The target is a bacterial ABM domain-containing protein.

Target sequence: MSQTHTVMVILESKSGKEDELKEALVRIAECSRQEDSCIEYRLYQDTGTPSQFGLYEKWKSKELHQEQFSKPYIVEFAKQAEALLAKPYLGVFGEEVSCTKGGTV

Starting minibinder sequence: DAANMSAKERKMLFISVLYKLAYGGYYYEYMTEEEREEYRKLLSEFAESEDDSDEMYEILLKLKKLADRVMKRYEEHRRKAAQ

The predicted pose of the binder on its target:
Amino acid sequence: MSQTHTVMVILESKSGKEDELKEALVRIAECSRQEDSCIEYRLYQDTGTPSQFGLYEKWKSKELHQEQFSKPYIVEFAKQAEALLAKPYLGVFGEEVSCTKGGTV
Amino acid sequence: DAANMSAKERKMLFISVLYKLAYGGYYYEYMTEEEREEYRKLLSEFAESEDDSDEMYEILLKLKKLADRVMKRYEEHRRKAAQ
Repeated sequence: MSQTHTVMVILESKSGKEDELKEALVRIAECSRQEDSCIEYRLYQDTGTPSQFGLYEKWKSKELHQEQFSKPYIVEFAKQAEALLAKPYLGVFGEEVSCTKGGTV
Repeated sequence: DAANMSAKERKMLFISVLYKLAYGGYYYEYMTEEEREEYRKLLSEFAESEDDSDEMYEILLKLKKLADRVMKRYEEHRRKAAQ
């Protein structure tokens, strides 16, 4: 059974690199959206903290998302990462969780 | 040992390490400050290395070893906390 794969990412630029990171992430989002394996790819910038960015991604499978990391546009970004990012970014990976929350959700 | 790796092994190493680097925030919190400095130095060396060179893959192996060491520490910490 095929399962879609959701990725959520939090990134933080170095001070003064906000626009450069934004441009790099726009390029990744544009290239990613053209991939047949990519269902959705959305980029967000925090309105109060311009150095912080978020990604929401949906891929046809986990394996197809992992294969993205061999693509030239990702390799290009990986070479820029130390210059642009304040720290390694965080990711949440997996399937949407139907949770049995107690009460108010 | 990068020189002895097949092209497929190099690709798998590359994907694995970039995946860990991309999502390294979990590991970063368990790094010592010395390990964070090593991490940053290796990233800078990676960025300056020639694409697809033996040097690049040696740097990737070092990054993988660092990530694996930090993950082992994280797992040991969690096991002790569960006792």

Every structure and outcome described here is a computed prediction, and none has been measured.

Q: What happens if the binder takes F to E at position 14, I to R at position 15 and Y to P at position 19, all in its first helix, plus E to K at position 37 in its second?

A: The design scores below the start, and the changes are dropped. Originally, binder F14 rests on target V75, I15 on target F69 and S70, and Y19 on target H65, Q66, F69 and F93. Position 37 has no lasting contact. The new complex cannot be placed reliably, plausibly because charges replace hydrophobic side chains and proline disrupts the helix.

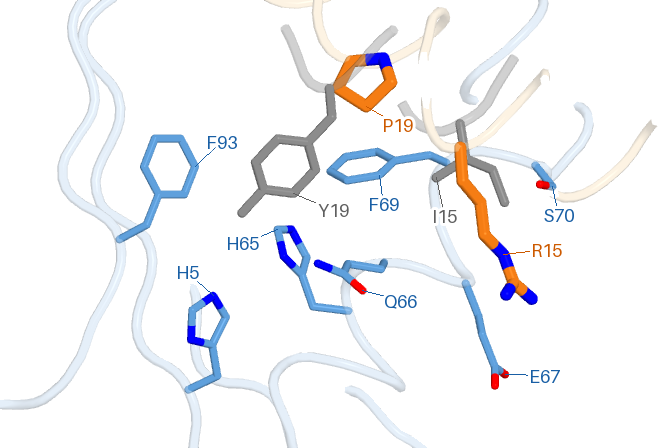
I to R at position 15 and Y to P at position 19 near target H65, Q66, F69, S70 and F93, with old side chains gray, new ones orange and target residues blue. Throughout, dashed lines are the polar contacts of just the one model drawn; the text follows the consensus of the predictions, so the two can differ.

Q: How about F to M at position 14, with G to L at position 25 in the loop after the first helix?

A: This scores above the start and becomes the best design so far. Flexible M14 keeps target V75 and also reaches S70. Binder G25 has a backbone hydrogen bond with target Y89, whereas L25 only grazes that loop, and binder Y26 and Y39 lose their packing on target G91 and P88. These mixed contacts do not reveal which change helps.

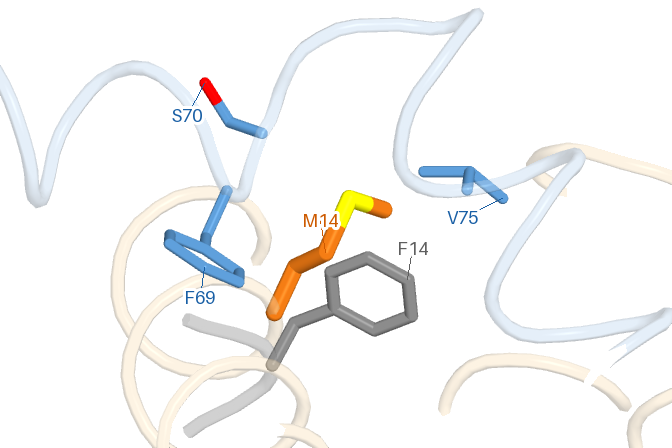
F to M at position 14, with target F69, S70 and V75.

Q: Building on that, what comes of Y to T at position 19 and Y to H at position 27?

A: The pair scores above the best design so far, and both carry forward. Small T19 keeps only target F69, giving up Q66 and F93, and loop position 27 has no stable contact either way. Binder L21 now meets target A78, A22 meets F77, and Y23 forms a backbone hydrogen bond with Y89, although some other helix contacts go. Removing the bulky ring may let the helix settle differently.

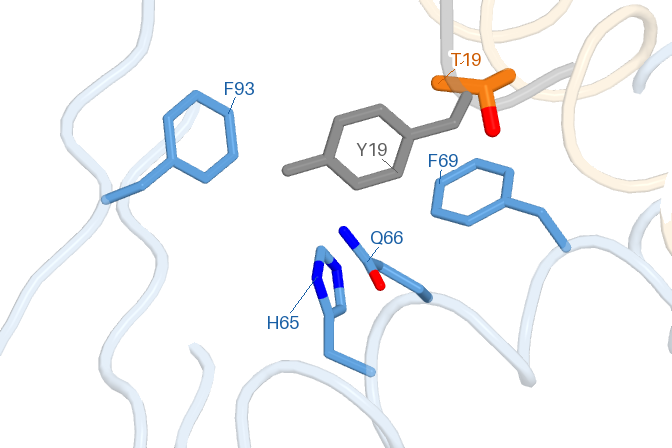
Y to T at position 19, with target H65, Q66, F69 and F93.

Q: Suppose we make M to Q at position 14, I to T at position 15, A to E at position 22 and A to K at position 47?

A: It scores far below the best design so far and is discarded. No dependable pose emerges. Binder M14 normally lies against target S70, while I15 and A47 touch the target only lightly. A22 sits on target F69 and F77, so a likely problem is a carboxylate facing aromatic rings that cannot offset its charge.

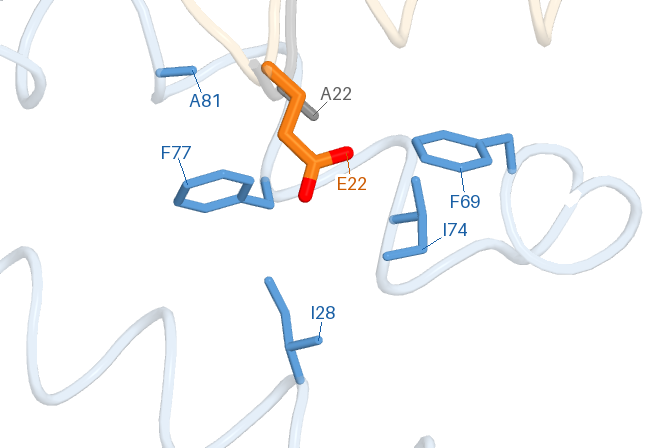
A to E at position 22, with target I28, F69, I74, F77 and A81.

Q: What about T to Q at position 19 and A to V at position 22, with A to Q at position 67 and R to Q at position 78 in the binder's third helix?

A: This design scores far above the best design so far and takes its place, with all four changes. Binder V22 keeps target F69 and F77 and adds A78, suggesting that valine fills this hydrophobic site more completely. Q19 still lies on F69, and neither third-helix position makes lasting contact. Binder Y26 now hydrogen-bonds to the backbone of target E82, and Y28 also bonds to E82, while Y39 leaves it. Valine is an attractive explanation, but it is not tested alone.

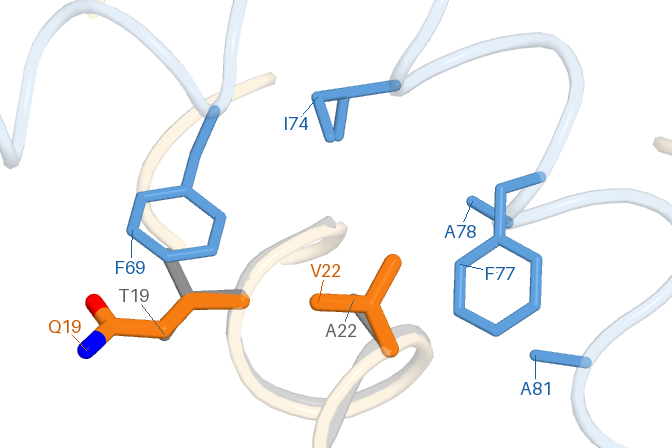
A to V at position 22 and T to Q at position 19, with target F69, I74, F77, A78 and A81.

Q: Where do K to A at position 11 and V to M at position 22 take us?

A: Far below the best design so far, so neither stays. Binder A11 cannot make the lysine's salt bridge to target E67. M22 reaches target I74 and Y89 but leaves A78, and the backbone bonds from binder Y23 to target Y89 and Y26 to E82 disappear. The longer side chain seems to shift the binder out of register.

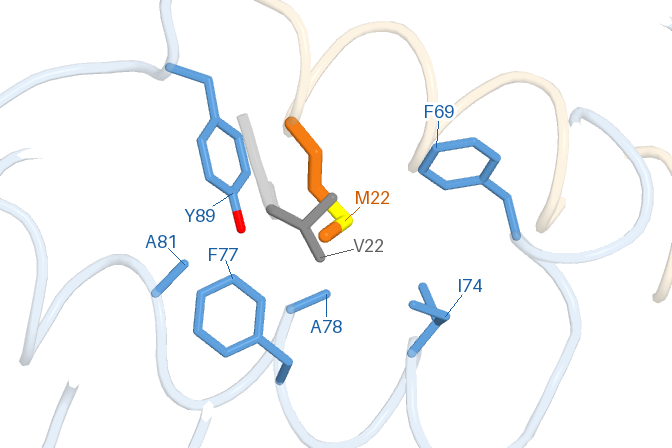
V to M at position 22, with target F69, I74, F77, A78, A81 and Y89.

Q: How does the binder fare with I to S at position 15 and Y to M at position 23?

A: It scores far below the best design so far, which is retained. Binder S15 keeps target F69 but loses Q66. At the end of the first helix, M23 still touches target V9, F69 and F93, but loses both packing and backbone bonding with Y89. The hydrogen bonds from binder Y26 and Y28 to target E82 also go. A flexible chain may brace this region less well than a flat ring.

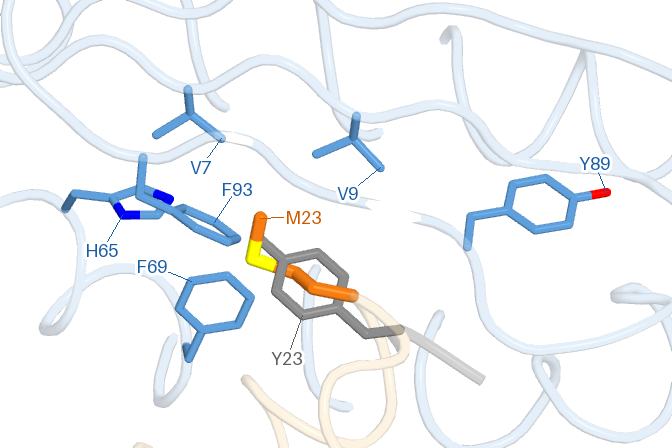
Y to M at position 23, with target V7, V9, H65, F69, Y89 and F93.

Q: And if Y to M at position 23 comes with I to H at position 15, Q to V at position 19 and F to D at position 46?

A: The set scores far below the best design so far and is dropped, with no trustworthy pose to inspect. Binder I15, Q19 and Y23 all normally touch target F69, so that ring's partners change together. In the second helix, F46 covers target V75, A78 and K79, a largely nonpolar surface that probably suits aspartate poorly.

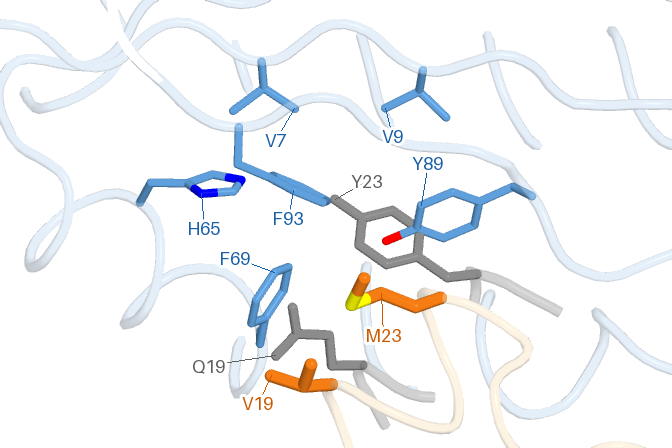
Y to M at position 23 and Q to V at position 19, with target V7, V9, H65, F69, Y89 and F93.

Q: What follows from L to E at position 18, Y to Q at position 26, F to L at position 46 and D to S at position 51?

A: The result scores far below the best design so far and is set aside. Its placement on the target is uncertain. Binder L18 and F46 ordinarily share target V75 and A78, Y26 holds E82, and D51 forms a salt bridge with K79. Burying a charge at position 18 could be costly, but all four changes disturb existing contacts.

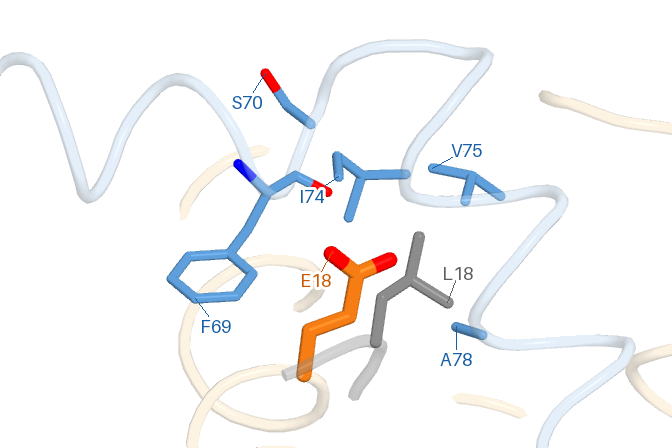
L to E at position 18, with target F69, S70, I74, V75 and A78.

Q: What do Y to D at position 23 and L to I at position 43 do?

A: They score far below the best design so far, and neither is kept. Binder D23 retains only target F69, abandoning V9, Y89 and F93. A short, charged side chain is probably a poor filler for this hydrophobic site. In the second helix, I43 only brushes target E82, where leucine packs against it, and binder Y26 loses E82 as well.

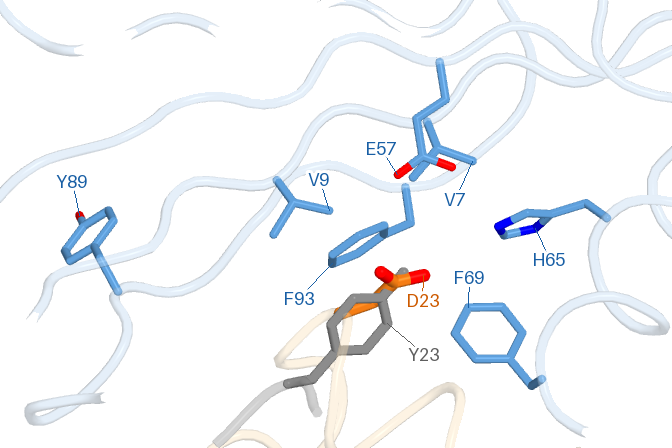
Y to D at position 23, with target V7, V9, E57, H65, F69, Y89 and F93.

Q: Now take V to E at position 22 with Y to F at position 23. What is the outcome?

A: This scores far below the best design so far and is not adopted. Binder E22 leaves target F77 and A78, lying instead on F69 and Y89 and making a backbone hydrogen bond to Y89. F23 keeps only target F93. The binder appears to shift, perhaps to keep the glutamate out of the site valine occupies.

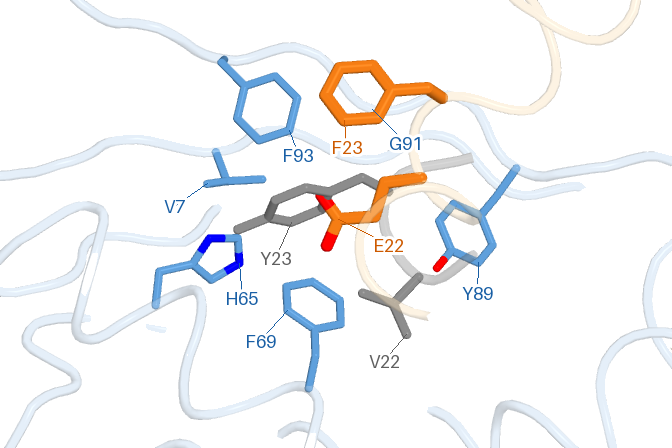
V to E at position 22 and Y to F at position 23, with the old binder laid onto the new pose, near target V7, H65, F69, Y89, G91 and F93.

Q: How do K to E at position 11, V to A at position 22, Y to F at position 26 and F to N at position 46 compare?

A: Together they score below the best design so far, which stands. Binder E11 puts a negative charge beside target E67, and A22 no longer reaches A78. F26 packs on target A81 and E82, but has no hydroxyl and loses the hydrogen bond. N46 leaves target V75 and A78 and scarcely meets K79. Any of these could contribute.

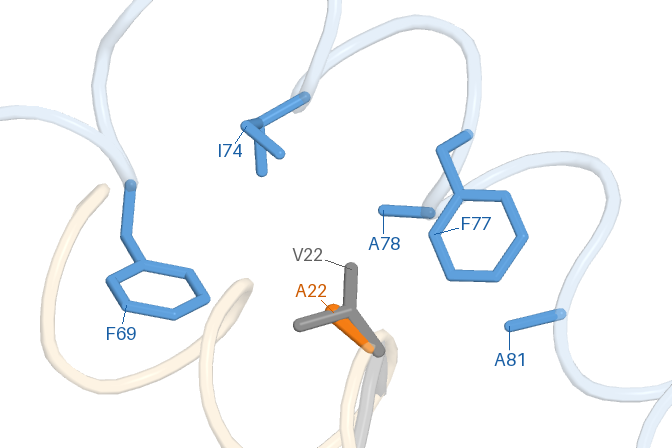
V to A at position 22, with target F69, I74, F77, A78 and A81.

Q: What is the effect of Q to W at position 19 and A to Q at position 47?

A: The design scores about level with the best design so far and does not replace it. Binder W19, despite its size, packs only on target F69, as glutamine does. Q47 lies against target K79, which alanine merely grazes. Position 19 evidently has room for a large ring in this pose, so bulk alone is unlikely to be a problem there.

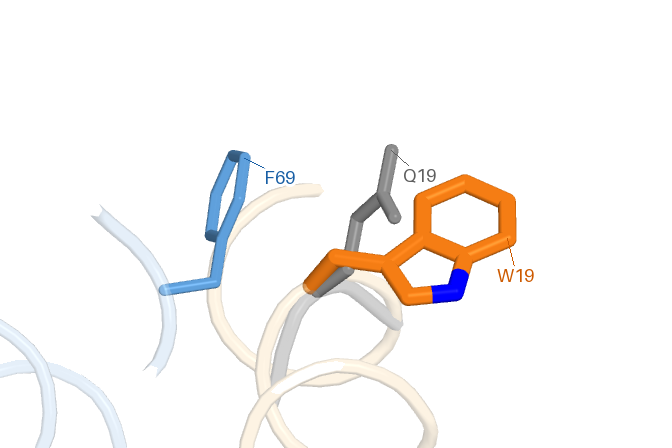
Q to W at position 19, with target F69.

Q: What if we combine L to Q at position 18 with Y to F at position 23?

A: The combination scores below the best design so far and is left behind. Binder F23 preserves the tyrosine's contacts, suggesting that glutamate at position 22 drives the earlier shift. Q18 stays on target V75 and A78 and adds a hydrogen bond to the F69 backbone, while binder F46 loses V75. The bond may not repay burying a polar group, though the missing tyrosine hydroxyl could also matter.

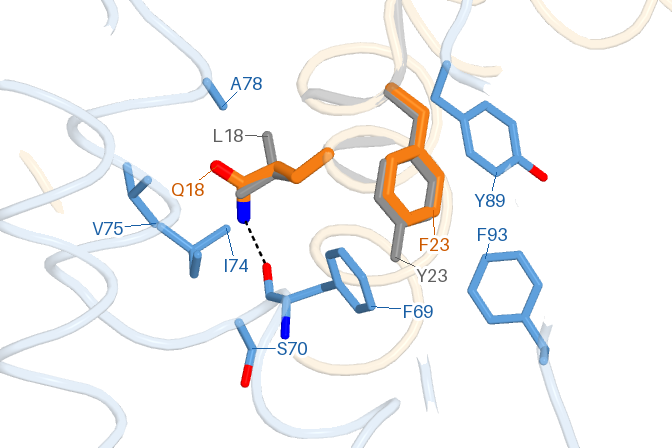
Y to F at position 23 and L to Q at position 18, with target F69, S70, I74, V75, A78, Y89 and F93.

Q: In the loop, what results from G to F at position 24 and Y to R at position 26?

A: The design scores far below the best design so far, and both changes are dropped. Binder G24 lies lightly against target L85, K87 and P88, whereas F24 only skims P88. R26 leaves target E82, despite their opposite charges, and just reaches L90. Binder L21 and V22 lose target A78, and Y23 loses its backbone bond to Y89. The turn may need glycine's flexibility, tyrosine's anchoring, or both.

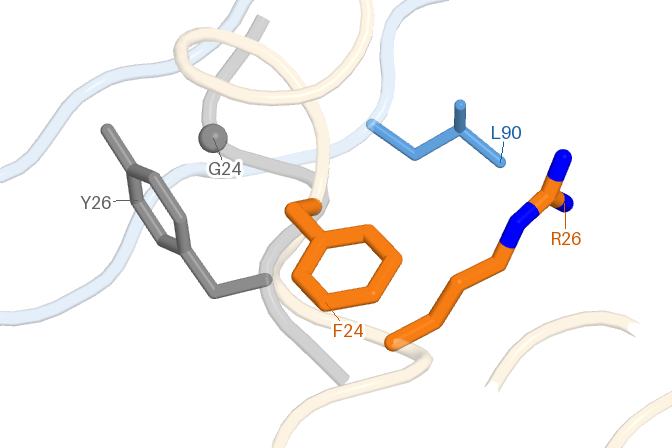
Y to R at position 26 and G to F at position 24, with the old binder laid onto the new pose, near target L90.

Q: What do we get from K to S at position 11 and A to E at position 47?

A: It scores roughly the same as the best design so far, which stays. Binder S11 loses the salt bridge to target E67 and only brushes S70, while E47 packs against target K79. Either that bridge is dispensable or glutamate compensates. This makes methionine at position 22 the likelier cause of the earlier drop alongside A11.

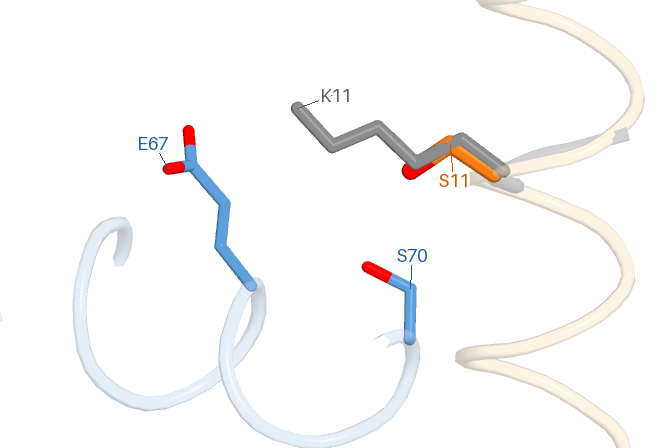
K to S at position 11, with target E67 and S70.

Q: And K to N at position 11 with L to F at position 43?

A: This pair scores below the best design so far and is not kept. Binder N11 trades the salt bridge for hydrogen bonds to target E67 and S70. F43 keeps target E82 and spreads onto A78 and K79. The added contacts do not explain the decline, though the ring might crowd a surface that binder F46 already covers.

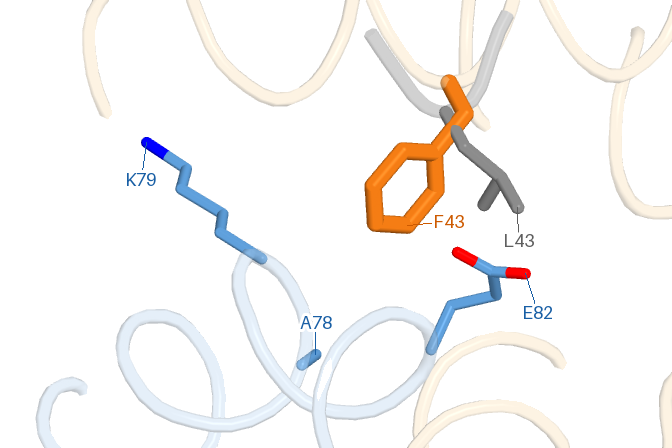
L to F at position 43, with target A78, K79 and E82.

Q: Which design comes out on top?

A: The fifth, which scores far above the start and has a confidently predicted interface. Relative to the start, it carries M14, Q19, V22, L25, H27, Q67 and Q78.

Final sequence: DAANMSAKERKMLMISVLQKLVYGLYHYEYMTEEEREEYRKLLSEFAESEDDSDEMYEILLKLKKLQDRVMKRYEEHQRKAAQ

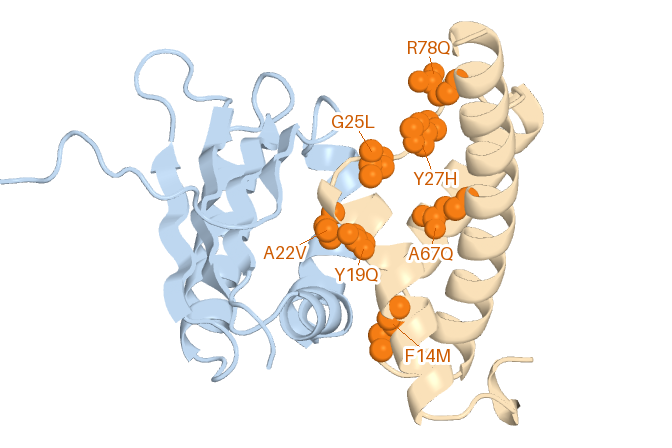
The final complex, with the target pale blue, the binder pale orange and side chains that differ from the start as orange spheres.

Q: What does this target want from a binder?

A: Since changes always come in groups, each preference is an inference. The predictions favor a hydrophobic helix face, with binder I15 on target F69, L18 and L21 on A78, and compact V22 against F69, F77 and A78. Position 23 is best served by tyrosine, lying among target V9, F69, Y89 and F93. From the second helix, F46 covers target V75, A78 and K79, with L43 beside E82.

Around that core, they favor glycine at binder position 24, Y26 and Y28 hydrogen-bonding to target E82, and S49 and D51 engaging K79. Positions 11, 19 and 47 appear more forgiving, though not of every substitution.

The predictions disfavor charges at binder positions 18, 22, 23 and 46, a long side chain at 22, proline within the first helix, and an acid facing target E67. Extra contacts alone do not improve predicted binding, and snug hydrophobic packing that preserves the hydrogen bonds to target Y89 and E82 appears to matter more.